Scientist: The target is a bacterial DUF4304 domain-containing protein: MQTNSMLELARETRKKIRGVFRERVDTIAGYDFVDEPNHQMFKLNFAAYNYSWVQFNYENDFFEIYVFFNSDEGLLLSKENSRYSEISDWDSYLKEIMTKIESHIPEKYLKAKGWR

The starting binder is an antibody Fv: VH: QVQLLESGGKLVKPGGSLRLSCAASGFLFKLHSFIWIRQAPGKGLEWISYISDFRDSTIYADSLMGRFTISRDNAKNSLYLQMNSLRTEDTAVYYCAREGVVPIDDLFASTVIGHWGQGTLVTVSS VL: DIVMTQSPLSLPVTPGEPASISCRSSQSLKFSGVGNYLEWYLQKPGQSPQLLIYLASNRFSGVPDRFSGSGSGTDFTLKISRVEAEDAGVYYCMQPLSTRRTFGGGTKVEIK

A model of the two together, with the target as the first chain:
């Protein structure tokens, strides 16, 4: 039976993100699913605060989280070579990520949208 | 304005080697997976290799028998295909392509071959 | 590898008439919870291929509604309801279910 464990892991990761970001995120789209013995991958893409585009990349237990400022520029929010399996408390980790994302949003916008 | 431009195709003798390049612009190169696809004259399309964006995982068509190596240089926004032990049946136009994303619903998006280069011709002949 | 078989190899067509192209895969392209991983590409003379249809039945942005895809599992069809001169070229089906993507052999649509 062929199953895609990356689809299930992406769903779990989506739940973790939504649990922390709540109303700050709407759609979390999953894509680039690969589930082969030596290549396991997925991506999640979402808008945070209706302002910042965020991409969560997973590959072979490594993950990274990028925020985009435009089509050509992004900022890595995670540490290099972070391992998915080594994060013991995703809630705390993602709250730190959310704080970093928020710090790149103009305070005036945050107040106008009611995030502050 | 996504742009992909292949270069390096030329006439090579059987048993020789050749390196193809694909210069990319107009997007965040490091966040995209790339593929090489070839087309022999008058023939159909053949996927030949893939490289992932995050960890540079590579996959090759079995027909290549380990003779080709895909690589990328994120600092130069460039994709490469090193071709060794070339055979006459490797004669083809070689395309680089970037995978793109199209939404399906609130949960999923599909990955498609959304942007193709113009191709570069490799001719293997004695 | 997943083998993709197209028919016919050549399809001469009169402008304004319908065209139909078949594609069969060696194994099911259905992925539970997502759909059927089958794409259609058109390569016009002298051009690089362009995407027409993804997930068996969804038109890519800018593709005219005279193009439609259907099918499930192993059997798929691309239909052009009223062929126009600019539709000439070679049509390829392709499966992205596997990272090792494979194309059909192509169907050449010629305008008579």
């Amino acid at each position: 039976m062929q199953t895609n464990s990356m689809l299930e892991l992406a769903r779990e990761t989506r739940k973790k993100i939504r649990g922390v970001f709540r109303e700050r995120v709407d759609t979390i789209a999953g894509y680039d699913f690969v589930d082969e013995p030596n290549h396991q991958m997925f991506k999640l893409n979402f808008a945070a605060y209706n302002y910042s585009w965020v991409q969560f990349n997973y590959e072979n237990d490594f993950f990274e989280i990028y925020v985009f400022f435009n089509s050509d520029e992004g900022l890595l929010l995670s540490k290099e070579n972070s391992r998915y399996s080594e994060i013991s408390d995703w809630d705390s980790y993602l709250k730190e990520i959310m704080t970093k994302i928020e710090s790149h949003i103009p305070e005036k916008y945050l107040k106008a949208k009611g995030w502050r | 304005q996504v742009q992909l431009l292949e270069s390096g195709g030329k006439l090579v003798k059987p048993g020789g080697s050749l390196r193809l390049s694909c210069a990319a612009s107009g997007f965040l190169f490091k966040l995209h997976s790339f593929i090489w696809i070839r087309q022999a004259p008058g023939k159909g399309l053949e996927w030949i290799s893939y490289i992932s964006d995050f960890r540079d995982s590579t996959i090759y068509a079995d027909s290549l028998m380990g003779r080709f190596t895909i690589s990328r240089d994120n600092a130069k926004n460039s994709l490469y295909l090193q071709m060794n032990s070339l055979r006459t049946e490797d004669t083809a136009v070689y395309y680089c392509a970037r995978e793109g994303v199209v939404p399906i619903d609130d949960l999923f998006a599909s990955t498609v071959i959304g942007h193709w280069g113009q191709g570069t011709l490799v001719t293997v002949s004695s | 590898d997943i083998v993709m078989t197209q028919s016919p190899l050549s399809l001469p067509v009169t402008p304004g008439e319908p065209a139909s192209i078949s594609c069969r895969s060696s194994q099911s392209l259905k992925f539970s919870g997502v759909g059927n991983y089958l794409e259609w590409y058109l390569q016009k003379p002298g051009q690089s291929p362009q995407l027409l249809i993804y997930l068996a039945s969804n038109r890519f942005s800018g593709v005219p509604d005279r193009f439609s895809g259907s099918g499930s599992g192993t059997d798929f069809t691309l239909k052009i309801s009223r062929v126009e001169a600019e539709d000439a070229g070679v049509y390829y089906c392709m499966q992205p279910l596997s990272t090792r993507r494979t194309f059909g052999g192509g169907t050449k649509v010629e305008i008579k």

Where do they meet?

Colleague: Mostly across the target's strands and adjoining loops. Heavy CDR-H1 lies against target Tyr66 and Phe68, and CDR-H2 gathers around target Glu59. CDR-H3 pairs with the backbone of target Gly30 and reaches the helical residues Leu7 and Arg14. The light chain touches target Asn4 and Glu36.

Binder residues are labelled heavy or light and numbered sequentially along each chain. All structures and binding effects here are computed, and none has been tested experimentally.

Scientist: Is a variant with isoleucine in place of heavy Leu28, arginine in place of heavy Ser57 and histidine in place of heavy Asp106 expected to enhance or reduce affinity?

Colleague: It is expected to reduce it greatly. Originally, heavy Leu28 rests on target Phe68, Asp72 and Glu73, heavy Ser57 hydrogen-bonds to target Glu59, and heavy Asp106 only grazes the surface. The variant cannot be placed reliably on the target, so no single change can be blamed. The starting design stays.

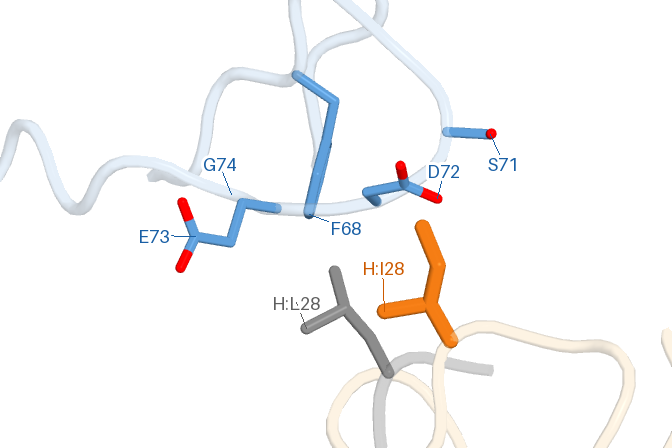
Isoleucine (orange) in place of heavy Leu28 (gray), with target residues including Phe68, Asp72 and Glu73 in blue. Here and below, any dashes link polar atoms that lie close in one sampled model; the text counts only contacts that most of the models share.

Scientist: How does tryptophan in place of heavy Ala109 affect recognition of the target?

Colleague: Predicted recognition improves, making this the running best. The CDR-H3 backbone keeps its hydrogen bond to target Gly30, while the indole adds packing against target Ala29, Tyr31 and Asn45. The ring probably covers strand surface that alanine cannot reach.

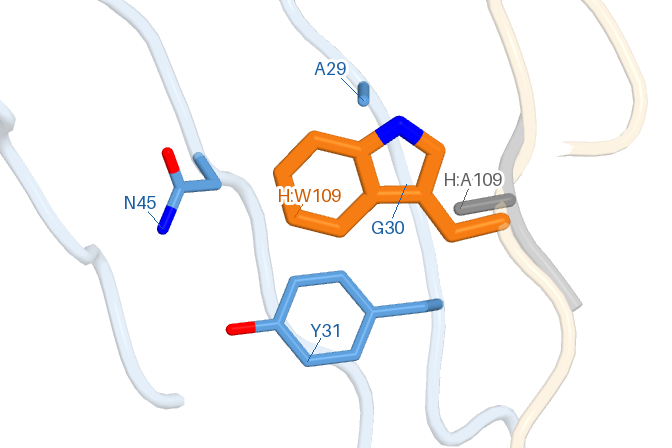
Tryptophan in place of heavy Ala109, with target Ala29, Gly30, Tyr31 and Asn45.

Scientist: Would aspartate in place of heavy Thr111 be worth keeping?

Colleague: No, predicted binding declines sharply. This CDR-H3 threonine touches and hydrogen-bonds to target Asp32. The variant has no dependable bound structure, but exchanging a hydrogen-bond donor for a negative charge beside another aspartate plausibly causes repulsion.

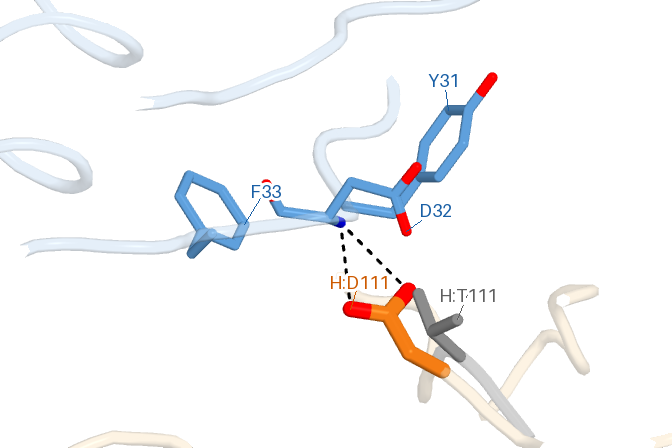
Aspartate in place of heavy Thr111, with target Tyr31, Asp32 and Phe33.

Scientist: Would isoleucine in place of light Val34 be a gain or a loss for binding?

Colleague: A predicted gain, and it carries forward. The valine in CDR-L1 makes no consistent contact, whereas isoleucine reaches target Phe33. The extra carbon seems to close a gap between nonpolar surfaces. Light Thr99 also gains a backbone hydrogen bond to target Glu36.

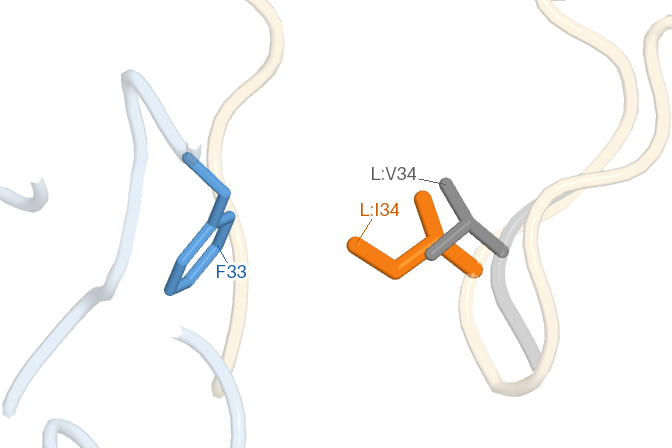
Isoleucine in place of light Val34, with target Phe33.

Scientist: Is the variant with isoleucine in place of heavy Ser57 an upgrade or a downgrade?

Colleague: An upgrade in modelled binding, so it becomes the running best. This CDR-H2 position gives up its hydrogen bond to target Glu59 and lies against that residue instead, still touching target His39. Added packing may outweigh the lost bond. Elsewhere, heavy Lys30 picks up a hydrogen bond to target Tyr66, and light Thr99 loses contact with target Val34.

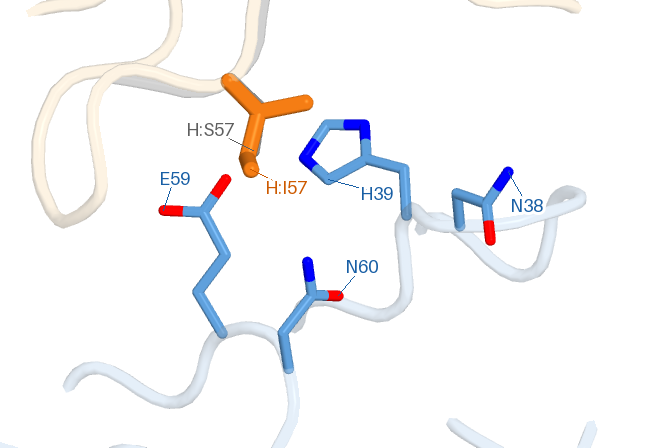
Isoleucine in place of heavy Ser57, with target Asn38, His39, Glu59 and Asn60.

Scientist: Would arginine in place of heavy Lys30 bind any differently from the running best?

Colleague: Essentially no differently, by prediction, so lysine stays. This CDR-H1 position trades its hydrogen bond to target Tyr66 for a salt bridge with target Glu64, apparently an even exchange.

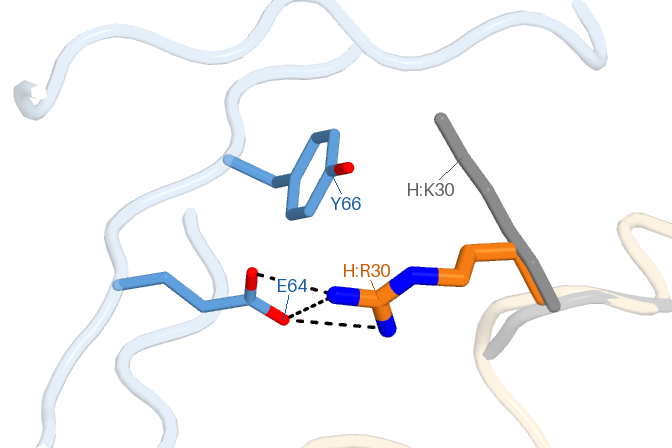
Arginine in place of heavy Lys30, with target Glu64 and Tyr66.

Scientist: Take arginine in place of heavy Lys30, phenylalanine in place of heavy Leu31 and histidine in place of heavy Val101 together. Is that affinity-enhancing or affinity-reducing?

Colleague: It is expected to be enhancing, and all three carry forward. Arginine again swaps target Tyr66 for Glu64. Phenylalanine meets target Tyr66 and Phe68 as leucine does, now placing a ring among rings. Histidine, in CDR-H3, retains valine's contact with target Tyr31 and adds packing and a hydrogen bond to target Asp32, although heavy Thr111 loses its packing there. Since arginine alone is neutral, the other changes probably matter, but their shares cannot be separated.

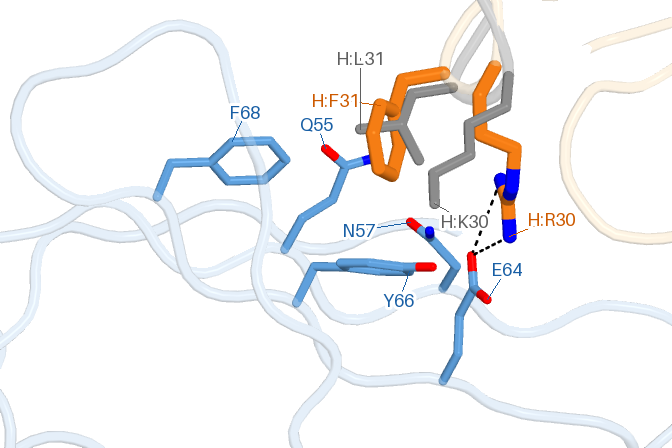
Phenylalanine in place of heavy Leu31 and arginine in place of heavy Lys30, with target residues including Glu64, Tyr66 and Phe68.

Scientist: What does phenylalanine in place of heavy Leu107 do to recognition?

Colleague: Modelled recognition looks essentially the same, and leucine stays. Both residues touch target Arg14 and pair with the Gly30 backbone. The ring also reaches target Ala10, Arg11, Phe33 and Leu44, and the light chain picks up target Gln2. However, the backbone hydrogen bond to target Arg14 disappears, and neighbouring CDR-H3 residues lose contact with target Thr27, Leu7 and Asn45. The extra bulk seems merely to redistribute the packing.

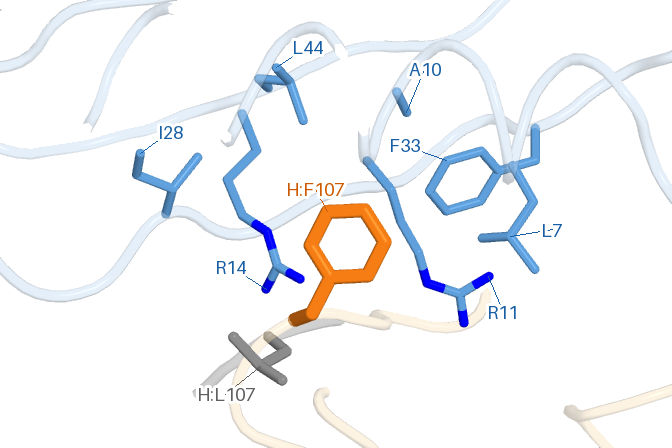
Phenylalanine in place of heavy Leu107, with target residues including Ala10, Arg11, Arg14, Phe33 and Leu44.

Scientist: If isoleucine in place of heavy Ser52 and aspartates in place of light Ser32 and light Ser98 were adopted, would they be worth keeping?

Colleague: No, computed binding falls steeply. Heavy position 52 loses its hydrogen bond to target Glu59 and touches target Met41 instead. Nearby, heavy Tyr50 leaves target His39, and heavy Arg55 loses its backbone bond to target Glu59. Light position 32 remains marginal, while light position 98 goes from grazing target Glu36 to setting a like charge beside it. Both CDR-H2 disruption and repulsion could contribute.

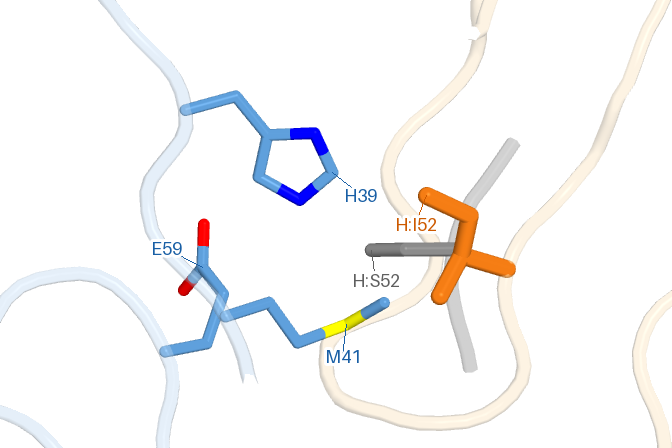
Isoleucine in place of heavy Ser52, with target His39, Met41 and Glu59.

Scientist: Is aspartate in place of light Gly33 a gain or a loss?

Colleague: Neither, in predicted binding, so glycine stays. This CDR-L1 position goes from no regular contact to a salt bridge with target Arg11, but heavy Phe108 loses contact with target Leu7. That loss, or the cost of stripping water from the charges, may cancel the benefit.

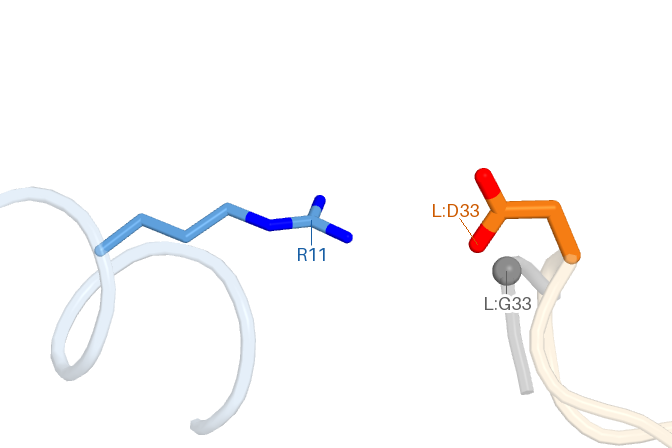
Aspartate in place of light Gly33, with target Arg11.

Scientist: Is aspartate in place of light Asn36 an upgrade or a downgrade?

Colleague: A sideways move for expected binding, and it is not kept. Neither residue at this CDR-L1 position consistently touches the target, which probably explains why the charge matters little.

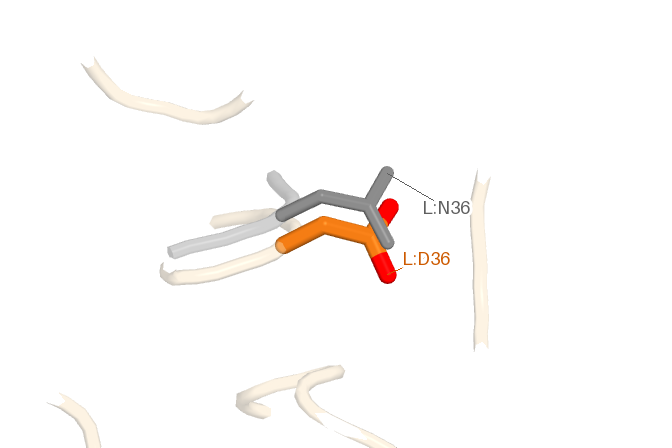
Aspartate in place of light Asn36, with no target residue near enough to show.

Scientist: Would asparagine in place of light Thr99 make any difference to binding?

Colleague: Essentially none is predicted, so threonine stays in CDR-L3. The backbone hydrogen bond to target Glu36 survives, while the side-chain bond gives way to packing. The hydroxyl therefore appears replaceable.

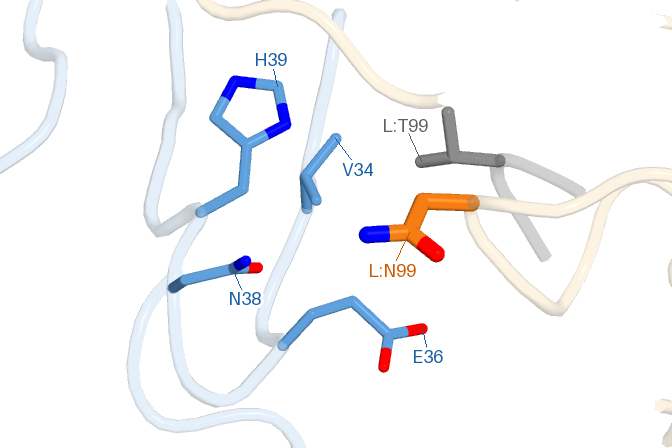
Asparagine in place of light Thr99, with target Val34, Glu36, Asn38 and His39.

Scientist: Should tryptophan in place of heavy Arg55 enhance or reduce affinity?

Colleague: A large reduction is expected, so arginine stays. Both residues lie against target Glu59 and Phe62 and make the backbone bond to Glu59, but the hydrogen bond to target Asn81 becomes simple packing. That hardly explains so large a drop. Removing a positive charge from CDR-H2 near acidic target Glu59 and Glu64 may also matter.

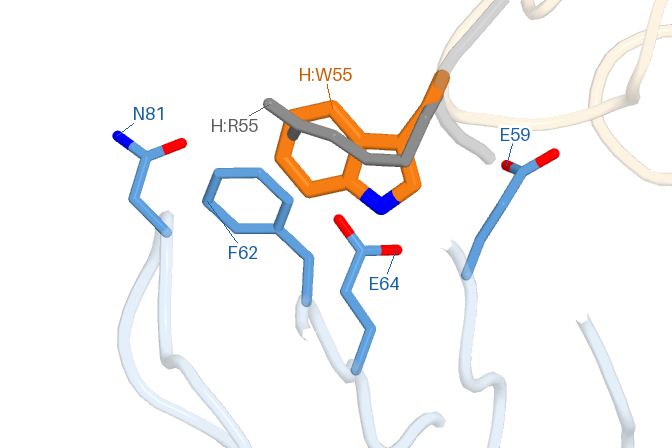
Tryptophan in place of heavy Arg55, with target Glu59, Phe62, Glu64 and Asn81.

Scientist: How does recognition respond to tyrosine in place of heavy Ser52, lysine in place of heavy Ile57 and glutamine in place of light Ser32?

Colleague: Predicted recognition suffers badly, and the running best stands. Tyrosine meets target His39 and Met41 but forfeits serine's bond to target Glu59. Lysine keeps the target His39 contact without isoleucine's packing on Glu59, and glutamine reaches target Met1 from a previously marginal position. Heavy Tyr50 again leaves target His39, and heavy Arg55 loses its backbone bond. A loosened hold on target Glu59 is a plausible cause, though no change is isolated.

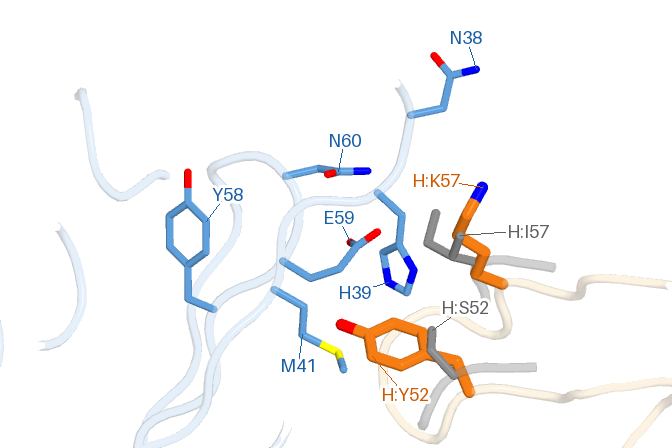
Lysine in place of heavy Ile57 and tyrosine in place of heavy Ser52, with target residues including His39, Met41 and Glu59.

Scientist: Would asparagine in place of heavy Ser33 be worth adopting?

Colleague: Not especially, as modelled binding barely changes and serine stays. The serine in CDR-H1 only brushes target Lys43, whereas asparagine hydrogen-bonds to target Asp32. That bond may do little more than replace bonds to water.

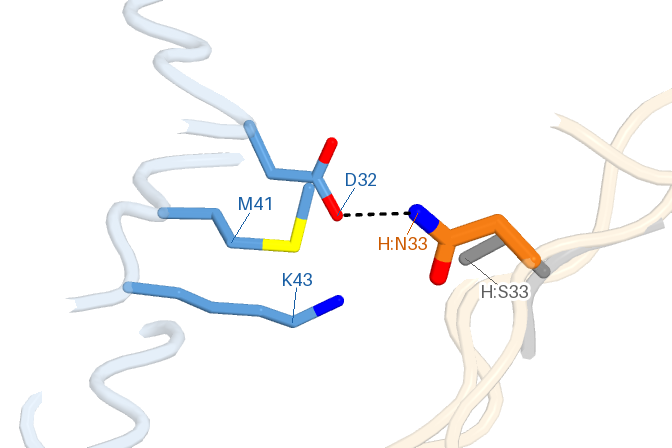
Asparagine in place of heavy Ser33, with target Asp32, Met41 and Lys43.

Scientist: Which design is best overall?

Colleague: The one carrying heavy Arg30, Phe31, Ile57, His101 and Trp109 with light Ile34. It is predicted to bind far better than the start, with a confidently modelled interface. Its sequence is: VH: QVQLLESGGKLVKPGGSLRLSCAASGFLFRFHSFIWIRQAPGKGLEWISYISDFRDITIYADSLMGRFTISRDNAKNSLYLQMNSLRTEDTAVYYCAREGHVPIDDLFWSTVIGHWGQGTLVTVSS VL: DIVMTQSPLSLPVTPGEPASISCRSSQSLKFSGIGNYLEWYLQKPGQSPQLLIYLASNRFSGVPDRFSGSGSGTDFTLKISRVEAEDAGVYYCMQPLSTRRTFGGGTKVEIK

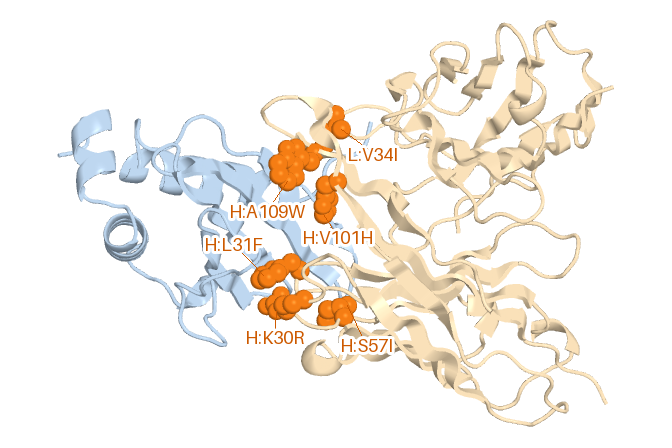
The final complex, with the target pale blue, the binder pale orange and side chains that differ from the start as orange spheres.

Scientist: So what does this target want from a binder?

Colleague: The predictions favor added packing around preserved hydrogen bonds. In CDR-H3, that means heavy positions 107 and 109 paired with the target Gly30 backbone, a large aromatic at heavy 109, and hydrogen-bond donors at heavy 101 and 111 facing target Asp32. Heavy Phe108 and light Ile34 offer nonpolar partners for target Phe33.

Around target Glu59, they favor a small hydroxyl at heavy 52, arginine at heavy 55 and isoleucine at heavy 57, alongside the existing heavy Phe54 ring and the salt bridge from heavy Asp53 to target Lys43. Nonpolar heavy residues 28 and 31 cover target Phe68. Heavy Arg30, Phe31 and His101 are favored only as a set.

The predictions argue against aspartate at heavy 111 and tryptophan at heavy 55. Bulk at heavy 52, positive charge at heavy 57 and an acid beside target Glu36 also look risky, though those appear only in combinations. A new salt bridge or hydrogen bond alone does not assure better predicted binding, especially when it costs an existing contact.